Recognition of a Leptospiraceae anti-sigma factor antagonist by a nanobody

A surface that mixes hydrocarbon with exposed polar groups poses a double problem: a binder must fit the nonpolar side chains and also compensate any polar group from which it displaces water. The site considered here, on an anti-sigma factor antagonist from Leptospiraceae, is such a surface. Its helices present leucine, isoleucine and valine among polar and charged residues, and its loops add methionine, cysteine, asparagine and histidine.

The target sequence is: MDVQVKDDIRIIKFSGAILKVDSDEIEKELSKLTQSSVKKIILDLTKVHNICSTALGIFVATKRKLKPMNGDIKVIVVDEDLIQLFEITMLDKVFEIFPDLSAAMEGFQLDEEDSN

The starting binder, a nanobody of 126 residues, is: QVQLVESGGGLVQPGGSLRLSCAASGSTADFSVMGWYRQAPGKQRELVAHINIYGTTNYADSVKGRFTISRDNAKNTVYLQMNSLKPEDTAVYYCNERLMYLDVERGRITGFLESWGQGTQVTVSS

Modelled complex:
Amino acid sequence: MDVQVKDDIRIIKFSGAILKVDSDEIEKELSKLTQSSVKKIILDLTKVHNICSTALGIFVATKRKLKPMNGDIKVIVVDEDLIQLFEITMLDKVFEIFPDLSAAMEGFQLDEEDSN
Amino acid sequence: QVQLVESGGGLVQPGGSLRLSCAASGSTADFSVMGWYRQAPGKQRELVAHINIYGTTNYADSVKGRFTISRDNAKNTVYLQMNSLKPEDTAVYYCNERLMYLDVERGRITGFLESWGQGTQVTVSS
């Protein structure tokens, strides 16, 4: 799990399979970000081929924490099996899904323009 | 094999209320989406509402503000509270569950199962 900083956005990159054993570390790191003034998170799942339900639940809970702060989580997904997982589980109704980092970052830019 | 048992349908006057419930029996999976679809005579089956294990909901526009879906994960049961019922809500209501299975050894989702209930009639008529 790697974290990059671009402007006021935190980009968290995962790889491989995100399993239940990984969930405690993920929750800890996301809690640190939401407890600091971080409001904009990008989850980069481009190298991910599977995610457990516990980890996805942590992402949902984090988005809920960011909502009253006018923050959000945006997700980069390219793997077709993972896109299908988001669709079947209704997580495509929770998260905006983007094909790459540029698109996800532009999505935050557009959100700022719409809120003005 | 998942079996879905629906209850709560019936005849009600316009403006009335009904509560549908659907209990699923069978093994649990990593992911579950439960919901309600309906089919009126001569029409296609349409989504009414569905809900995931995290409590995320989605409603058809025609029922927003009148219907509420909820679930009890411990009982593997979904509920549909239907208020302010209209003649247009008359249909057979079907419970649906979509299950996904995780293959931990491969790190891939390897299984999908969709199950339907037998349907319960809801009739809204004076």

All structures and outcomes described here are computed, so they are plausible predictions that no measurement has verified. Residues are numbered sequentially along each chain, without an antibody numbering scheme.

The starting binder uses all three complementarity-determining regions (CDRs). In CDR1, Phe31 lies among the target's Cys52, Ser53, Leu56, Leu85 and Thr89. CDR2 covers the target's Met90 and places Tyr54 against the helix bearing Gly57 and Val60, while CDR3 reaches from the target's Ile88 to its Asn50. Each candidate is made from the running best and compared with it.

Predicted binding after Phe112→Asn is stronger. The phenyl ring in CDR3 rests against the target's Ile88, whereas the smaller amide only grazes it, and the binder's Arg98 now packs there. The ring may have been occupying room that the long arginine side chain uses better. This candidate becomes the running best.

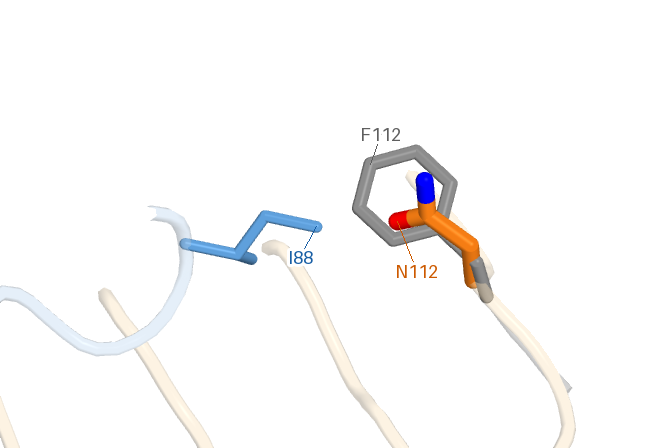
Phe112→Asn beside target Ile88, with the old side chain in gray, the new one in orange and target residues in blue. Dashes in these pictures mark polar contacts in a single prediction; only those that persist from model to model count as bonds in the text.

The next candidate carries Arg98→Gly, which is predicted to destabilize binding. Glycine leaves this CDR3 position with no lasting contact, and its packing on the target's Ile88 disappears. This supports a useful role for the arginine's methylene groups, although added backbone flexibility could also contribute. Arg98 stays.

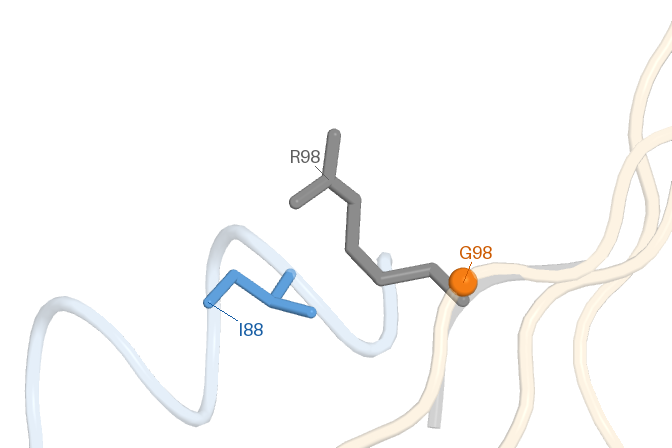
Arg98→Gly beside target Ile88.

The computed outcome of Phe31→Pro for engagement of the target is a large loss. Phenylalanine bridges the target's Ser53 and Leu56 on one side and Leu85 and Thr89 on the other; with proline, the binder cannot be placed reliably. Proline is probably too short to span that gap, and its constrained backbone may distort CDR1. The mutation is dropped.

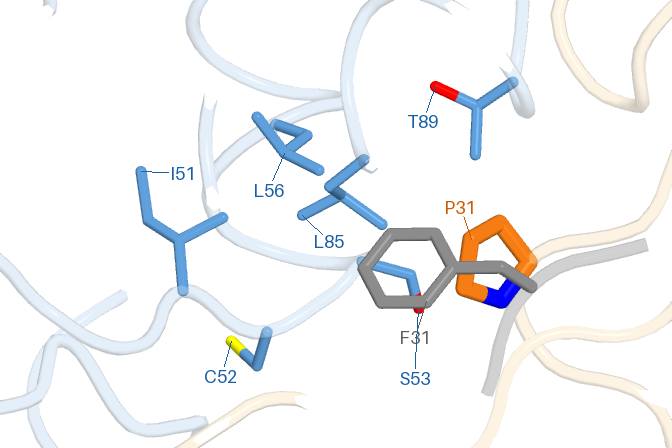
Phe31→Pro with target Cys52, Ser53, Leu56, Leu85 and Thr89.

The candidate Ile51→Tyr + Thr57→Tyr + Ile109→Glu gives a large loss of predicted affinity. In the running best, Ile51 and Thr57 of CDR2 only brush the target's Met90, while Ile109 of CDR3 lies against its Asn50 and Leu85. The candidate has no dependable binding geometry and is discarded. A carboxylate beside leucine or crowding by the new rings could be responsible, but the effects cannot be separated.

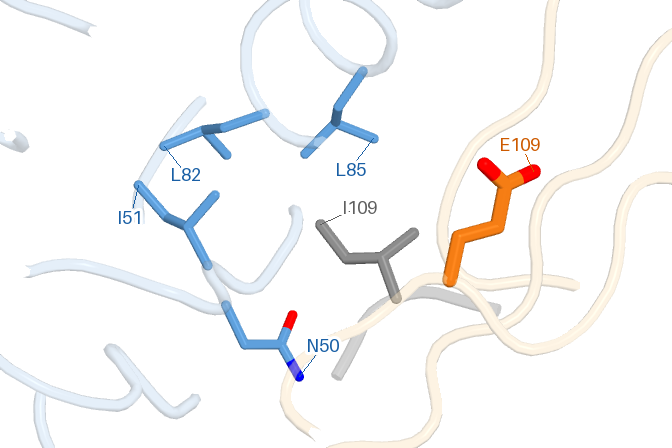
Ile109→Glu with target Asn50, Ile51, Leu82 and Leu85.

Modelling suggests that Asp30→Leu + Ile51→Thr + Ile53→Thr hinders recognition of the target. The binder shifts, and position 30 in CDR1 exchanges a backbone hydrogen bond to the target's Ser53 for glancing contact with Thr54, Gly57 and Ile58. In CDR2, Thr51 still skims the target's Met90, and the backbone of Thr53 bonds to its Arg64. Some new packing appears, but Phe31 leaves the target's Leu85, and Tyr54 loses its bond to the target's Ser53 and its packing on Leu56. Displacing these rings plausibly costs more than the new contacts return, and the running best stands.

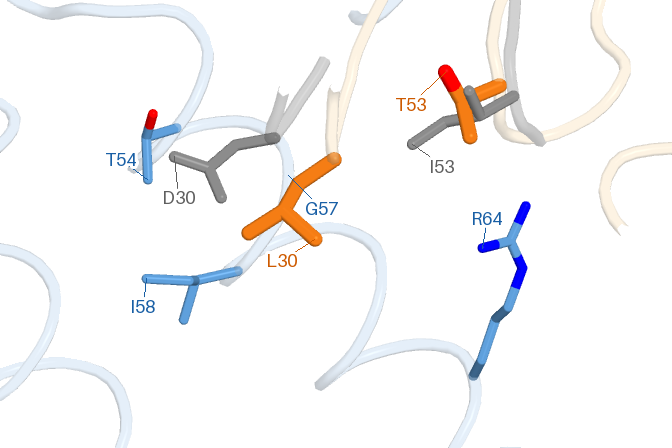
Asp30→Leu + Ile53→Thr with target Thr54, Gly57, Ile58 and Arg64, the old binder superposed on the new pose.

Binding after Gly107→Ser is expected to be stronger. Glycine in CDR3 bonds through its backbone to the target's His49 and Asn50. Serine pairs backbone to backbone with His49 and adds a hydrogen bond to the backbone of the target's Ile51, so its small hydroxyl appears to suit this loop edge. Nearby, the binder's Leu102 moves from the target's Asn50 to Leu85, the backbone of Glu105 bonds to Asn50, and Met100 meets the target's Thr89, although Asp30 gives up its bond to Ser53. Ser107 is carried forward.

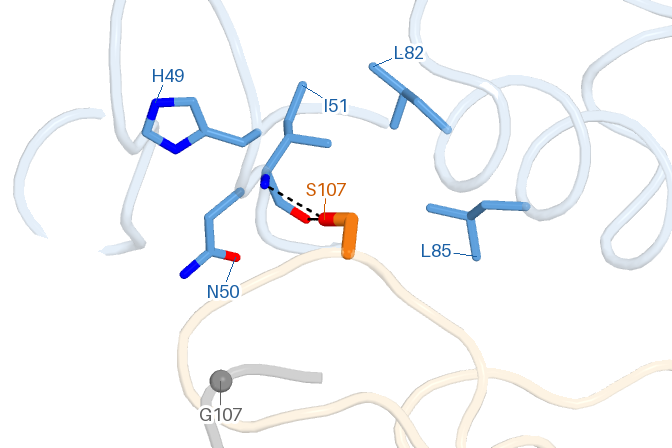
Gly107→Ser with target His49, Asn50 and Ile51, the old binder superposed on the new pose.

For Asn52→Lys, the predicted verdict is strongly destabilizing for binding. Asn52 of CDR2 forms a hydrogen bond to the backbone of the target's Thr89 while lying against Met90. With lysine, no trustworthy complex emerges. The short, neutral amide probably satisfies a geometry that a long, charged side chain cannot, and it is retained.

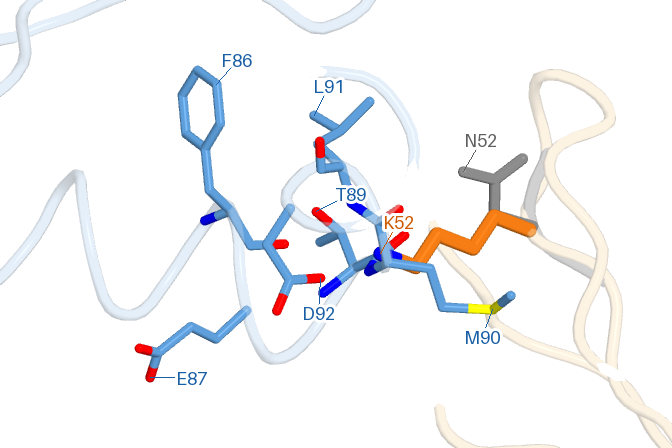
Asn52→Lys superposed on the earlier pose, with target Thr89, Met90, Leu91 and Asp92.

The modelled outcome of Leu102→His for engagement of the target is a loss. This CDR3 residue trades nonpolar contact with the target's Leu85 for packing and a hydrogen bond at Asn50. Meanwhile Ser107 loses its backbone pairing with the target's His49 and takes the place of Glu105 in bonding to Asn50, and Met100 slides from the target's Thr89 to Leu85. The new bonds apparently fail to repay the rearrangement, so leucine stays in the running best.

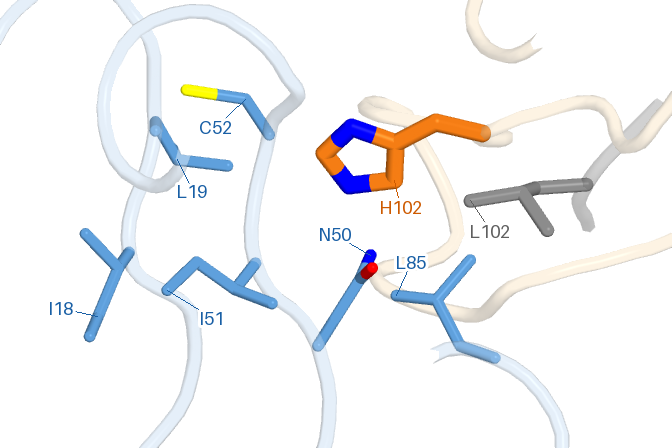
Leu102→His with target Leu19, Asn50, Ile51, Cys52 and Leu85.

The candidate Arg108→Val shows a large fall in predicted affinity. Both side chains pack against the target's Asp81 from CDR3, and the only contact lost is the backbone bond from Glu105 to the target's Asn50. The contacts hardly explain so large an effect, though removing a positive charge beside a carboxylate may contribute. Arginine is kept.

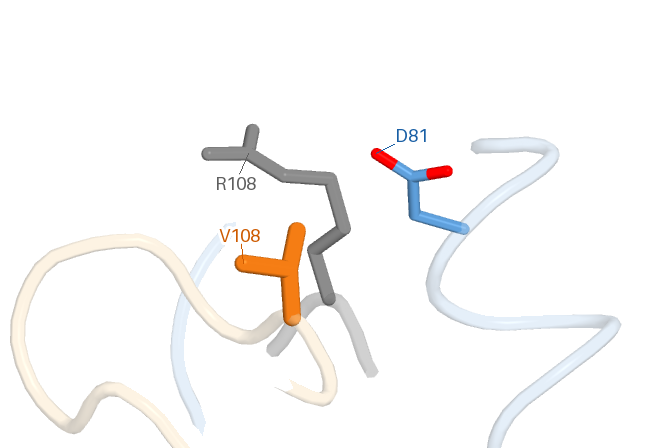
Arg108→Val beside target Asp81.

The model suggests that Ile51→Trp severely hinders recognition. The binder's Ile51 makes only marginal contact with the target's Met90, yet the tryptophan candidate has no reliable placement and is set aside. This position usually faces into a nanobody's own fold, so a bulky ring may deform CDR2, as the earlier tyrosine may also have done.

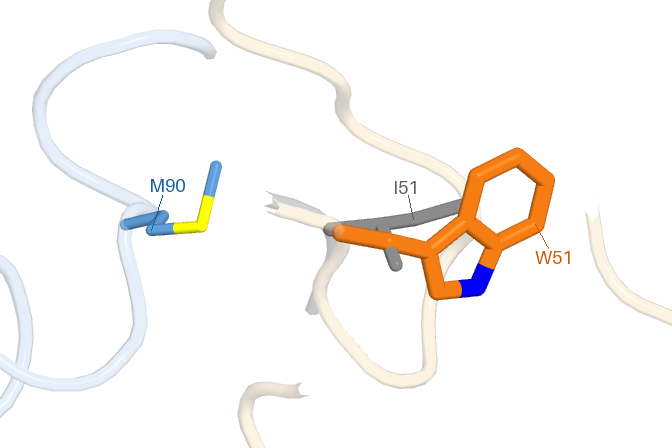
Binder Ile51→Trp near target Met90.

Introduced into the running best, Glu105→Ser + Arg106→Leu + Arg108→Val produces a large loss in predicted binding. The backbone bond to the target's Asn50 passes from position 105, now out of regular contact, to position 106, previously a faint contact. Val108 scarcely reaches the target's Asp81, Ser107 loses its bonds to the target's His49 and Ile51, and Arg98 leaves Ile88. CDR3 seems to be seated differently, but Arg108→Val is costly even alone, so the share of the other mutations is unknown. None is kept.

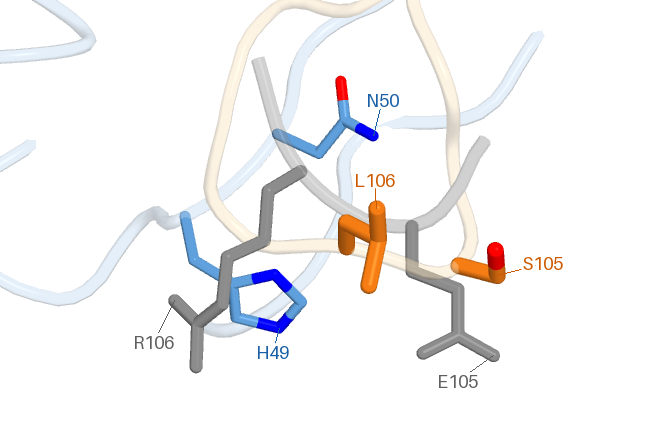
Glu105→Ser + Arg106→Leu with target His49 and Asn50.

Computed binding after Asn52→Val + Ser107→Gln + Arg108→Asn is much weaker. The original residues bond to the target's backbone at Thr89, His49 and Ile51 and pack against its Asp81; their replacements yield no credible binding geometry. Valine cannot form a side-chain hydrogen bond, and glutamine may be too long for the place serine fills, but no single cause is isolated. The running best is unchanged.

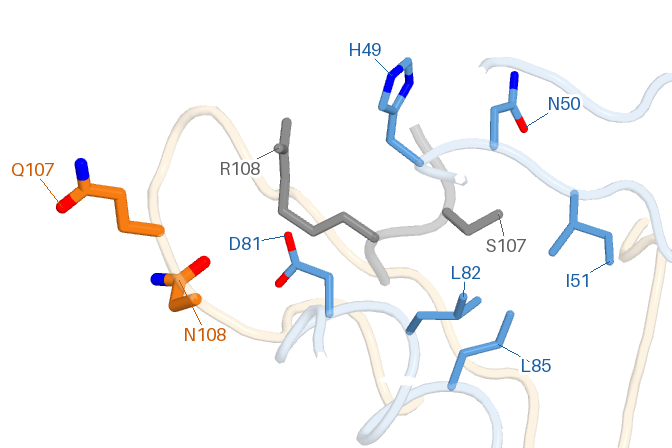
Ser107→Gln + Arg108→Asn superposed on the earlier pose, with target His49, Asn50, Ile51 and Asp81.

The next change, Asp30→Lys, is predicted to be strongly destabilizing for binding. Either residue only grazes the target's Ser53, and the differences appear in CDR3. Leu102 yields the target's Leu85 to Met100, which leaves Thr89; Glu105 loses its bond to the target's Asn50; and Ser107 gains contact with His49. The local contacts offer no explanation, although the charge reversal might act at a distance. Asp30 remains.

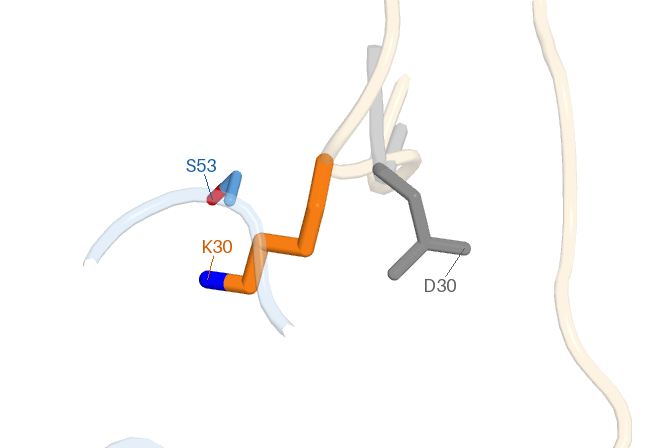
Asp30→Lys beside target Ser53.

The predicted outcome of Phe31→Trp + Leu102→Asn + Ser107→Gly for engagement of the target is a large improvement. Trp31 keeps the phenyl ring's partners and reaches the target's Cys52, a starting contact that had lapsed. Asn102 leaves the target's Leu85 to Met100 and forms hydrogen bonds to the target's Asn50 and the backbone of Ile51. Gly107 only skims the target loop, so the task of bonding to Ile51 seems to pass from position 107 to 102, which would explain why serine is now dispensable.

Elsewhere, Asn112 packs against the target's Ile88 as Ile109 withdraws from it, Glu105 loses its bond to the target's Asn50, and Arg108 no longer packs on Asp81. The gain belongs to the three mutations jointly, and all enter the running best.

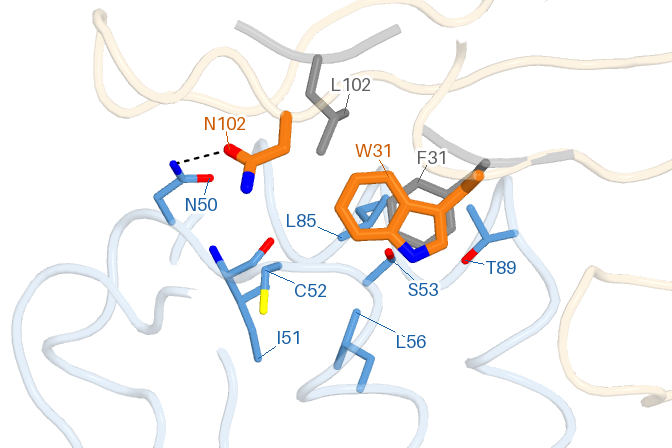
Phe31→Trp + Leu102→Asn with target Asn50, Ile51, Cys52, Ser53, Leu56, Leu85 and Thr89.

The candidate Trp31→Phe + Tyr54→Phe + Leu113→Gly gives a large loss of predicted affinity. Phe31 touches the same residues as tryptophan. Phe54 keeps its packing but lacks the hydroxyl that bonds to the backbone of the target's Ser53, and position 113 in CDR3 has no persistent contact before or after. Asn102 also loses its bond to the target's Ile51, while Arg98 and Met100 leave the target's Ile88 and Thr89, respectively. The smaller ring, the missing hydroxyl or a looser CDR3 could each matter, and the candidate is dropped.

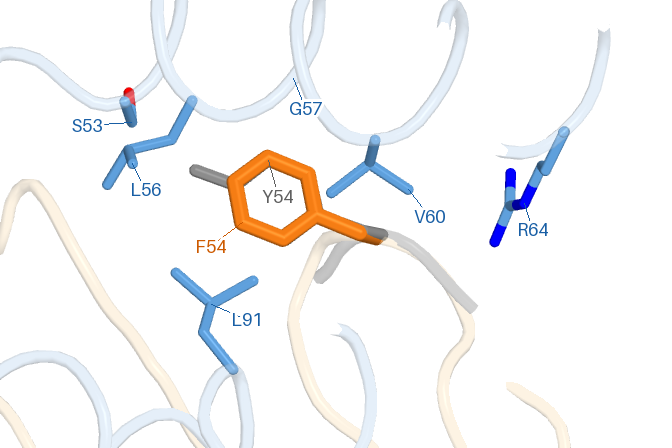
Tyr54→Phe with target Ser53, Leu56, Gly57, Val60, Arg64 and Leu91.

Modelling suggests that Asn102→Ala greatly hinders recognition. The methyl group merely brushes the target's Asn50 and cannot reproduce the amide's bonds to that residue and Ile51. Arg98 and Asn112 also lose their packing on the target's Ile88, as does Met100 on Thr89. This single mutation isolates the value of Asn102, whose bonds probably help position the rest of CDR3. Asparagine is retained.

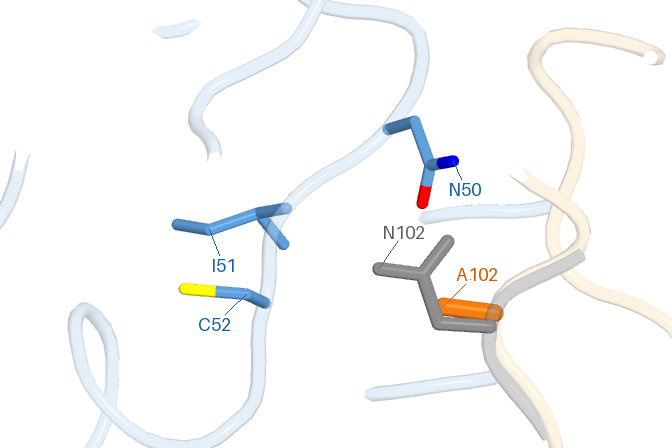
Asn102→Ala with target Asn50, Ile51 and Cys52.

Introduced into the running best, Asn52→Asp produces a large loss in computed binding. Asparagine bonds to the backbone of the target's Thr89 and packs on Met90, but aspartate, despite its similar shape, gives no reliable complex. If the partner is a carbonyl oxygen, the amide can donate a hydrogen bond to it and the carboxylate cannot. Together with the lysine result, this suggests a need for a short, uncharged donor, and Asn52 stays.

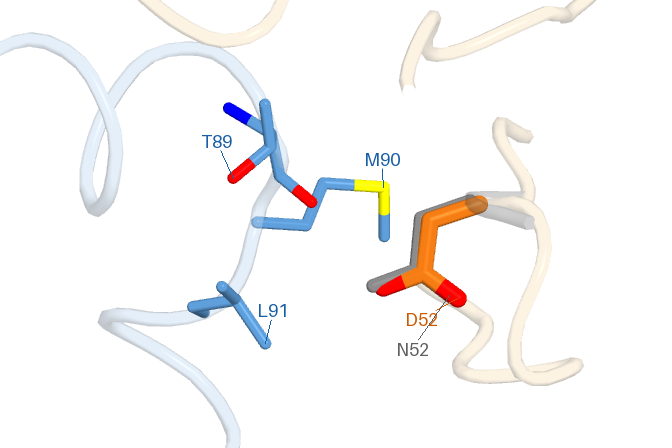
Asn52→Asp superposed on the earlier pose, with target Thr89, Met90 and Leu91.

Predicted binding after Asn102→Gly is much weaker. The bonds to the target's Asn50 and Ile51 vanish, and glycine makes no sustained contact in their place. Trp31, Arg98 and Met100 lose the target's Cys52, Ile88 and Leu85, respectively. As with alanine, removing the amide appears to loosen the surrounding packing, and the mutation is not kept.

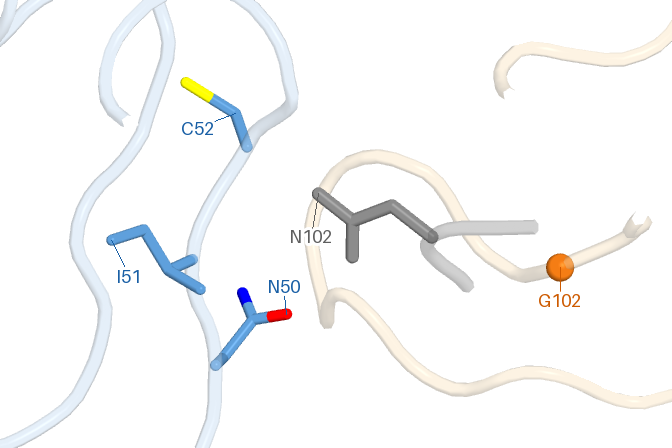
Asn102→Gly with target Asn50, Ile51 and Cys52.

The best design overall is the one produced by Phe31→Trp + Leu102→Asn + Ser107→Gly. Because position 107 has returned to glycine, it differs from the start by Phe31→Trp + Leu102→Asn + Phe112→Asn. Its interface is modelled with confidence, and its predicted binding is far better than that of the starting binder.

Its sequence is: QVQLVESGGGLVQPGGSLRLSCAASGSTADWSVMGWYRQAPGKQRELVAHINIYGTTNYADSVKGRFTISRDNAKNTVYLQMNSLKPEDTAVYYCNERLMYNDVERGRITGNLESWGQGTQVTVSS

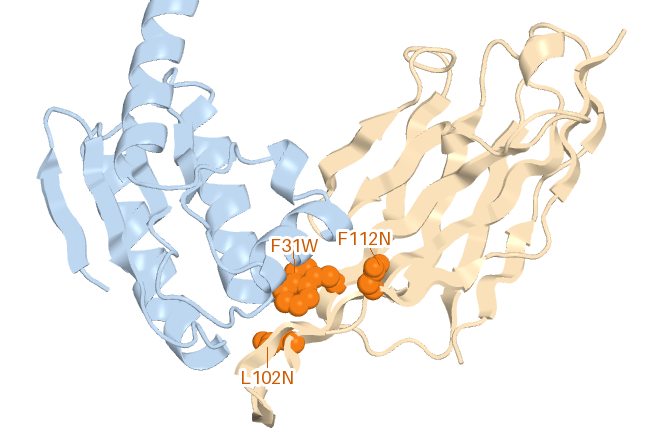
The whole final complex, with the target in pale blue, the binder in pale orange and the side chains that differ from the start as orange spheres.

The predictions favor a binder that combines aromatic packing with short hydrogen-bonding side chains directed at the target's backbone. Position 31 calls for a large aromatic ring, tryptophan in the best design, between the target's Leu56, Leu85 and Thr89. Tyr54 covers the helix around the target's Gly57 and bonds to Ser53, though its hydroxyl is never tested alone. Neutral amides are favored at position 52, for the backbone of the target's Thr89, and at 102, for its Asn50 and Ile51; when 102 is leucine, serine at 107 can supply the bond to Ile51. The target's Leu85 and Ile88 suit the aliphatic portions of Arg98, Met100 and Ile109, with asparagine preferred to phenylalanine at 112.

The predictions disfavor proline at binder position 31, either charge at 52, a bulky ring at 51 and removal of the side chain at 98 or 102. They also argue against lysine at 30 and valine at 108, where mutations carry large predicted costs despite little change in the residue's own contacts.